Reading nanobody mutations against an HxlR family regulator

The target, a transcriptional regulator of the HxlR family from Negativicutes: MIHFDGKTYDCPFDCFLAVLKGKWRTDLLLALSAHPCHFRELQRTLPGISAKVLTENLRILERNHLMERREQDVPSGMVEYRLSPEGKQLVQVMEQINQWVERCLG

The starting nanobody: QVQLQESGGGLVQPGGSLRLSCIASGRTSSIFGMGWFRQVPGKERTFVSGINWRLGVAYYVNSVKGRFTISRDRAKNTVYLQMNSLKPEDTAVYYCAAYLLDETDPYWGQGTQVTVSS

Modelled complex:
């Protein structure tokens, strides 16, 4: 059995599709794959996303161990969002799928 | 662990060009991505450009799009930043960063000074 965000999946591929479901999830993962980002930087990278929706997606990623928060020390506790090792592996799979799509359906 | 060595900084006139290089050594088979950040004294380090290691997908901060080009040579474990049409605002210490697949935190180089002045 496979679990993601409070739901159970029999098929690994159904779980994979659920991980990437939503208007913003894949774009958020790709933005974080370029470099660690602060909240406002992510808003600028994802035009049209509300703060509520961005916060919600970041919480989903963190809760499911795909992303980690980091506080910077000086002078305030600035928060950076970074892909975990698991999140980076997911992005690599996404990139392989993109490559296949471009090659075979493009 | 990964060690990063930047080179290619220097003094240049506005409108000029520089090419930065960063060579990675150590656990280079785990590299997920590499990039460039820059820092002026008294301010935080900010993103300039990054590149996904396997597919070569490049990202740029808006202020350098069309002027800077990032590239990588996987065989040499090297990332490059070609900086054209340089402006005084580009003056900073440029840091190379590496992101490993199995670690969350990046590795940093020592930095190379770029000065754009007439």
């Amino acid at each position: 059995m496979i679990h993601f965000d409070g739901k159970t999946y029999d098929c690994p591929f159904d779980c994979f599709l659920a991980v990437l479901k939503g208007k913003w999830r894949t774009d958020l993962l790709l933005a974080l794959s370029a470099h660690p980002c602060h909240f406002r930087e992510l808003q600028r990278t994802l035009p049209g996303i509300s703060a509520k929706v961005l916060t919600e997606n970041l919480r989903i990623l963190e809760r499911n161990h795909l992303m980690e928060r980091r506080e910077q020390d000086v002078p305030s506790g600035m928060v950076e969002y970074r892909l975990s090792p698991e999140g980076k592996q997911l992005v690599q799979v996404m990139e392989q799928i993109n490559q296949w799509v471009e090659r075979c359906l493009g | 662990q990964v060690q990063l060595q930047e080179s290619g900084g220097g003094l240049v006139q506005p409108g000029g060009s520089l090419r930065l290089s960063c060579i990675a050594s150590g656990r280079t088979s785990s590299i997920f991505g590499m990039g460039w950040f820059r820092q002026v004294p008294g301010k935080e380090r900010t993103f300039v450009s990054g590149i996904n290691w396997r597919l070569g997908v490049a990202y740029y901060v808006n202020s350098v799009k069309g002027r800077f080009t990032i590239s990588r040579d996987r065989a040499k474990n090297t990332v490059y930043l070609q900086m054209n049409s340089l402006k005084p605002e580009d003056t900073a210490v440029y840091y190379c960063a590496a992101y490993l697949l199995d670690e969350t935190d990046p590795y940093w180089g020592q930095g190379t000074q770029v000065t754009v002045s007439s």

The site combines a helical stretch of the target from P85 to Q96, a patch from S33 to P36, and strand residues E68, R70 and R82. Numbering runs sequentially along each chain, not by an antibody scheme. All structures and changes in binding here are computed, and none is measured. Each design is compared with the parent sequence, the best one so far, and every mutation is in the binder.

What does N52P do in CDR2, where the asparagine hydrogen-bonds to target E95? Prediction: the design is less likely to bind, and the model finds no reliable way to dock it. Proline cannot donate a hydrogen bond and restricts the backbone, either of which could explain the loss.

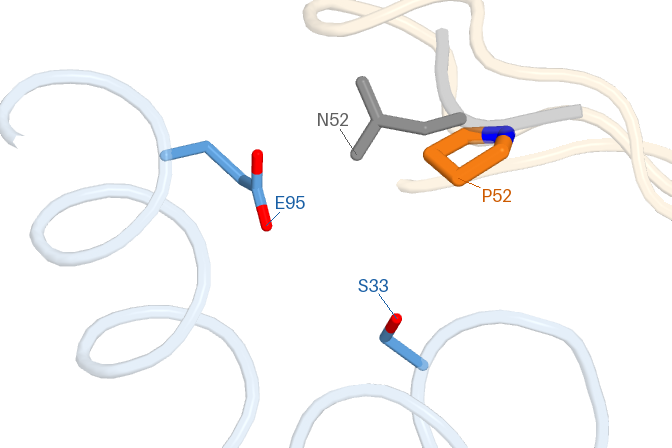
N52P near target S33 and E95, with the old side chain gray, the new one orange and target residues blue. Each close-up shows one of several predicted models, with close polar atoms joined by dashes; the text counts only contacts that most of the models share.

Y59, also in CDR2, rests against target A34. How does Y59L fare? Prediction: the effect is negative, leaving the binding mode uncertain. Leucine is hydrophobic but shorter, and may not cover the small alanine as a flat ring does.

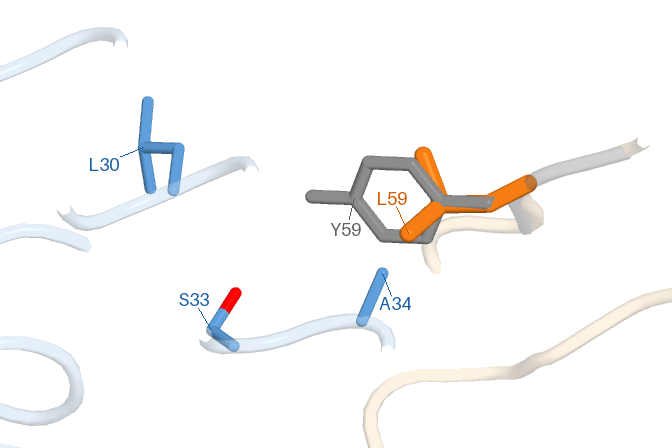
Y59L laid onto the earlier design's pose, with target L30, S33 and A34.

In CDR3, L100 hydrogen-bonds to target K88 through its backbone. What follows from L100V? Prediction: the mutation is unfavorable, and no convincing complex forms. Valine branches right beside the backbone, so it might disturb the loop shape that presents this bond.

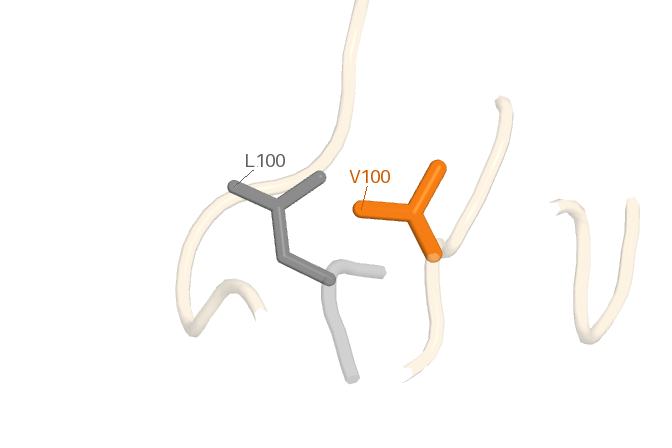
L100V, with no target residue close enough to be drawn.

What about F32N in CDR1, where the ring packs against target S33, K88, V91 and Q92? Prediction: binding becomes less likely, with no dependable placement on the target. A small polar amide probably cannot replace a ring lying against valine and the carbon stretches of lysine and glutamine.

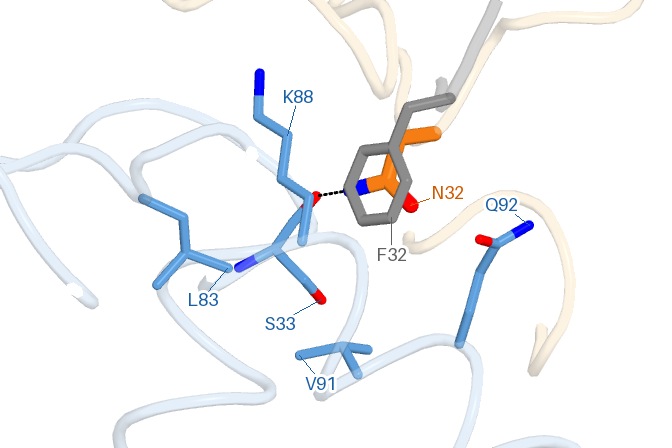
F32N among target S33, L83, K88, V91 and Q92.

L101 in CDR3 lies against target K88, Q89 and Q92. Does its isomer, in L101I, change anything? Prediction: the effect is positive, and this design becomes the parent sequence. Isoleucine touches the same residues, so the contacts do not explain the gain, though its shape may fit the helix better.

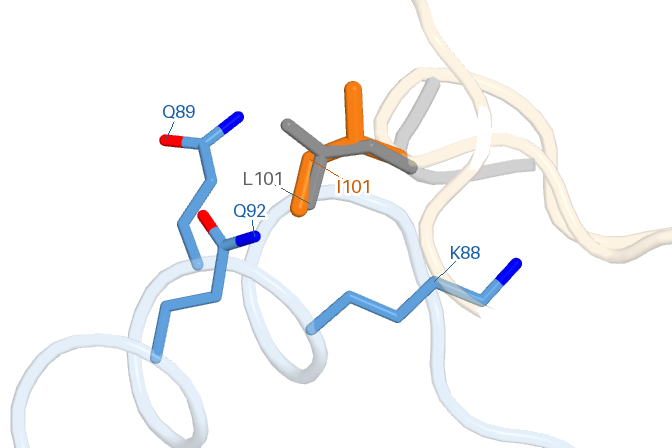
L101I beside target K88, Q89 and Q92.

Next along CDR3, D102 only grazes target P85. What happens with D102M? Prediction: the design is much less likely to bind, and its position on the target is unresolved. So faint a contact hardly accounts for this. Aspartate may support the loop's turn, or its charge may suit the basic residues nearby.

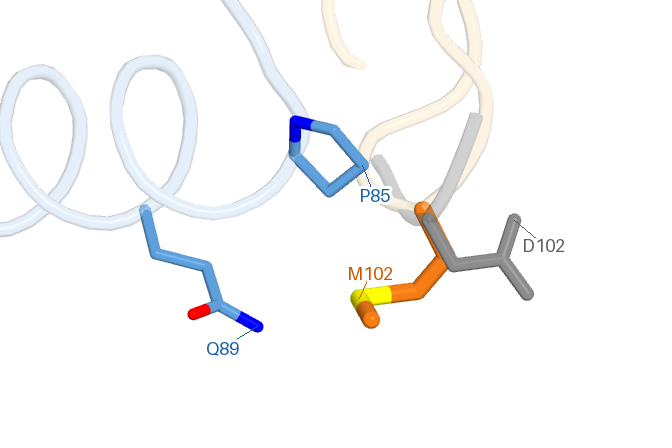
D102M near target P85 and Q89.

How does L100R compare, at the position whose backbone bonds to target K88? Prediction: the mutation is favorable and joins L101I in the parent sequence. The backbone bond remains and no new contact appears, so the cause is unclear. Arginine, like leucine and unlike valine, is unbranched beside the backbone, and it may also suit solvent exposure better.

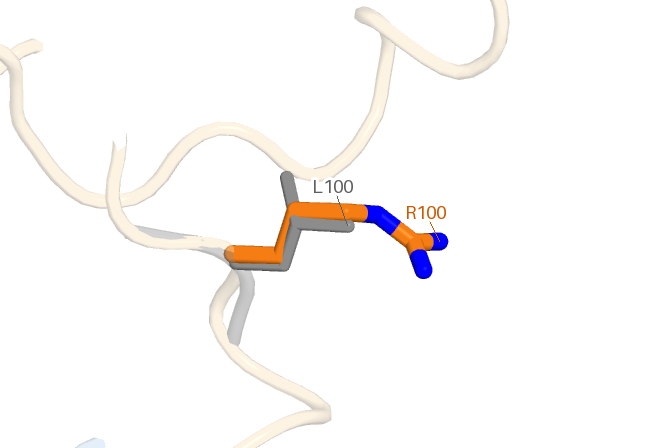
L100R, with no target residue near enough to appear.

In this parent sequence, F32 sits against target S33, K88 and Q92. What does the added hydroxyl of F32Y do? Prediction: the effect is strongly negative, and the model cannot settle on a complex. The ring's tip may have no room for a hydroxyl, or no partner for it.

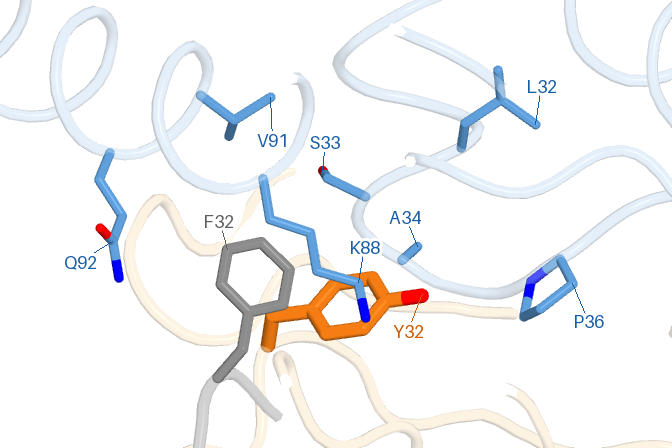
F32Y surrounded by target L32, S33, A34, P36, K88, V91 and Q92.

And F32D, which swaps that ring for an acid near target K88? Prediction: binding is far less likely, with no trustworthy docking. Any attraction to the lysine apparently fails to repay the lost packing and the cost of burying a charge.

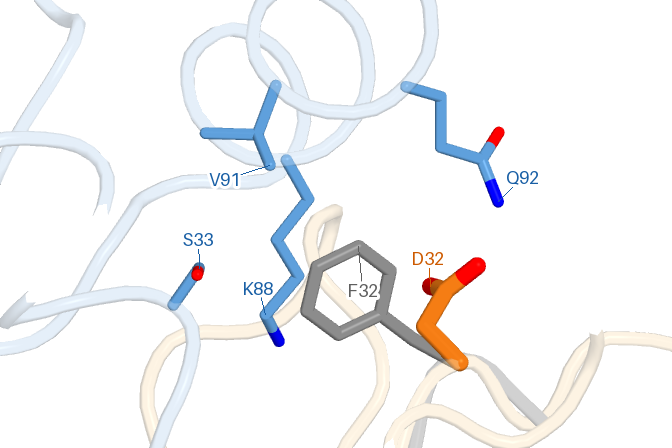
F32D overlaid on the earlier design's pose, with target S33, K88, V91 and Q92.

E103 in CDR3 also makes a backbone hydrogen bond to target K88. What is the result of E103M? Prediction: the mutation is highly unfavorable, and no clear binding mode emerges. Methionine has the same backbone atoms, so that bond alone is no explanation. As with D102, the charge or its effect on the loop may matter.

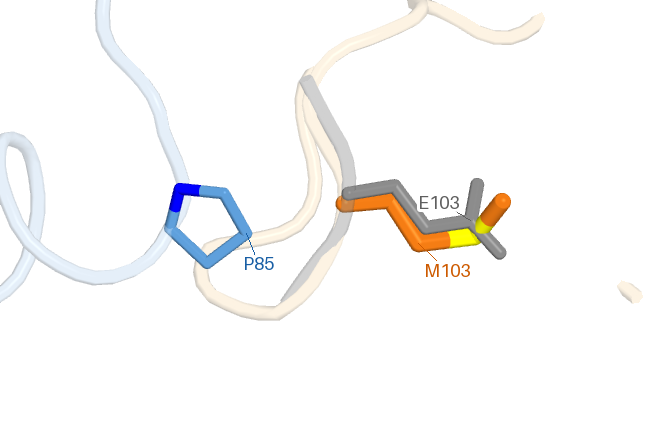
E103M near target P85.

T104 in CDR3 hydrogen-bonds to target E68 and packs against E68, R82 and S84. Where does T104E lead? Prediction: the design is much less likely to bind and cannot be placed with confidence. Glutamate removes the hydroxyl donor and brings a negative charge toward E68, which probably repels it.

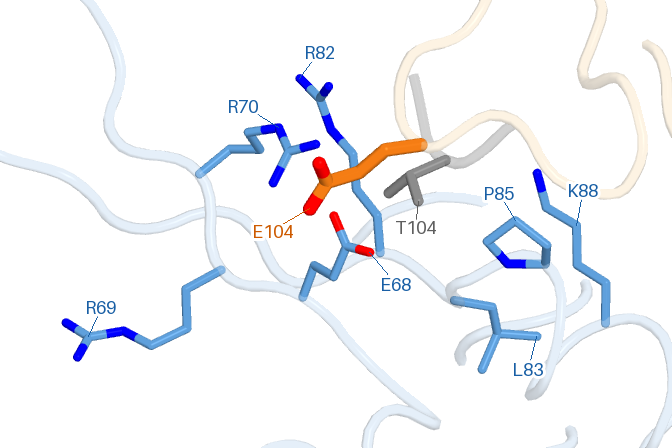
T104E set onto the earlier design's pose, with target E68, R70, R82, P85 and K88 among its neighbors.

Back in CDR2, L55 leans on target E95 and Q99. What does L55M bring? Prediction: the effect is about neutral, and the parent sequence stays. Methionine touches the same residues, suggesting that one hydrophobic chain serves about as well as the other here.

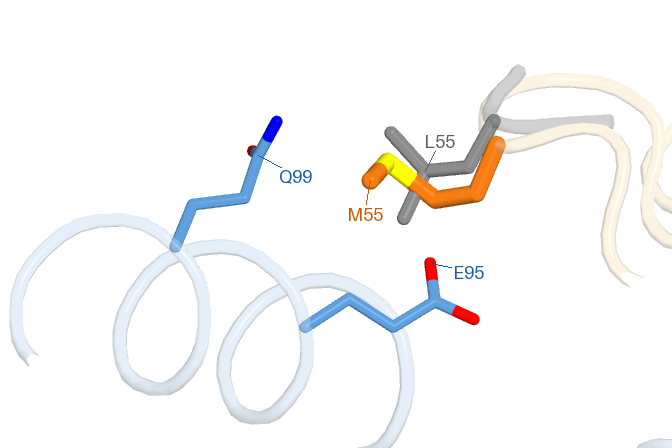
L55M beside target E95 and Q99.

What if the threonine bonded to target E68 keeps its branching but turns nonpolar, in T104I? Prediction: the mutation is strongly unfavorable. Isoleucine still packs against E68, R82 and S84 and also reaches P85, but the hydrogen bond is gone, and binder P106 loses contact with target R82. Together with T104E, this suggests that the small, hydroxyl-bearing side chain matters more than extra packing.

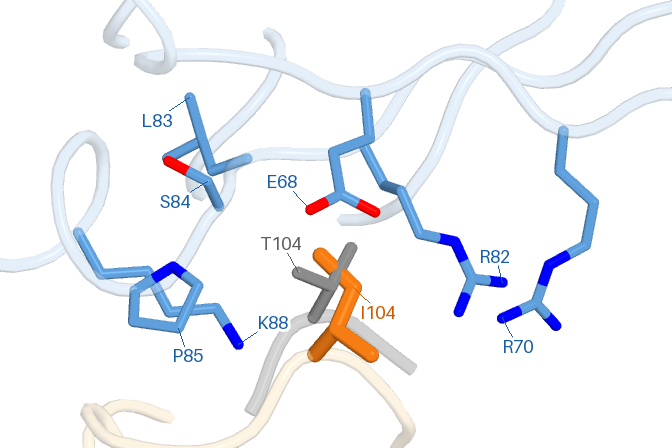
T104I with target E68, R82, S84 and P85 among the residues around it.

Y99 in CDR3 packs against target P36. What comes of removing its hydroxyl with Y99F? Prediction: the effect is sharply negative, and the model offers no credible complex. The ring is retained, so the packing contact does not explain this. The hydroxyl may help organize the binder's own loop.

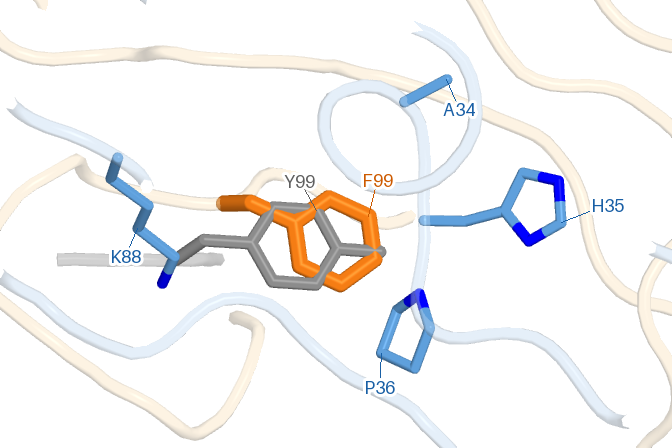
Y99F near target A34, H35, P36 and K88.

How does F32M, a flexible hydrophobic chain, compare with the ring against target S33, K88 and Q92? Prediction: the design is far less likely to bind, and its docking is uncertain. Since asparagine, aspartate and tyrosine also fare worse, this spot seems to need both the shape and the nonpolar character of phenylalanine.

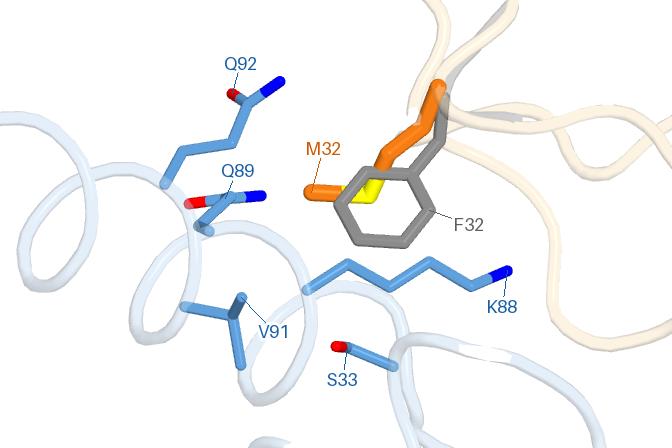
F32M superposed on the earlier design's pose, with target S33, K88, Q89, V91 and Q92.

What does L55N do, putting a polar amide where leucine meets target E95 and Q99? Prediction: the design is more likely to bind and becomes the parent sequence. N55 only brushes E95, while neighboring binder R54 gains packing against target Q92. Leucine and methionine may both be too bulky or oily for this polar edge, with asparagine letting R54 settle closer.

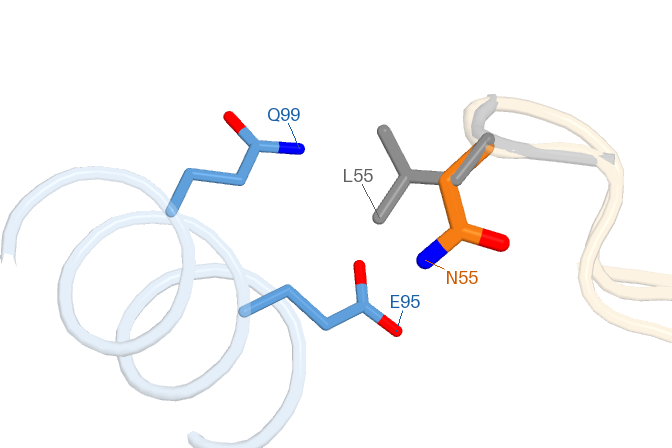
L55N beside target E95 and Q99.

The best design overall carries L55N+L100R+L101I and is, by the model, far more likely to bind than the starting nanobody. Its sequence is: QVQLQESGGGLVQPGGSLRLSCIASGRTSSIFGMGWFRQVPGKERTFVSGINWRNGVAYYVNSVKGRFTISRDRAKNTVYLQMNSLKPEDTAVYYCAAYRIDETDPYWGQGTQVTVSS

Its interface is predicted with confidence. Binder R54 now forms a salt bridge with target E95 and a hydrogen bond to the backbone of Q92.

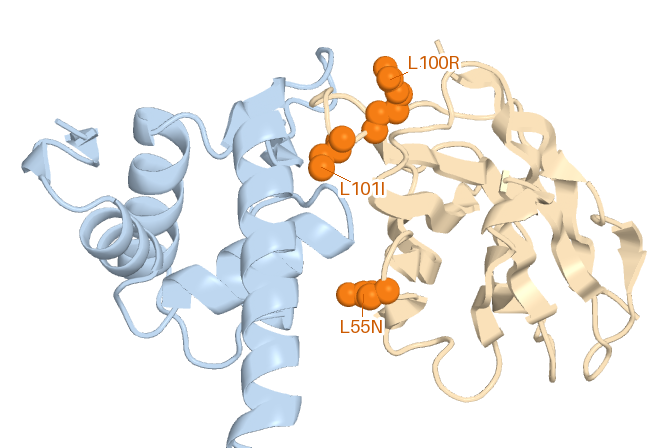
The whole final complex, with the target pale blue, the binder pale orange and side chains that differ from the start as orange spheres.

What does this target want from a binder? The predictions favor phenylalanine at binder position 32, against target S33, K88, V91 and Q92, and tyrosines at 59 and 99, against the A34 to P36 patch. Around target E95 they favor polar partners: N52 as a donor, R54 as a countercharge, and a small asparagine beside them at 55.

In CDR3, they favor arginine at 100, isoleucine at 101 against the helix, and the acidic D102 and E103, with the backbone at 100 and 103 bonding to target K88. Binder T104 supplies a hydroxyl to target E68. Binder D105 pairs with target R70 and R82, and framework F47 rests on target H35, though neither was varied.

The predictions argue against proline at 52, valine at 100, methionine at 102 or 103, and an acidic or larger nonpolar residue at 104. They also discourage altering the rings at 32, 59 and 99, even by a single hydroxyl at 32 or 99.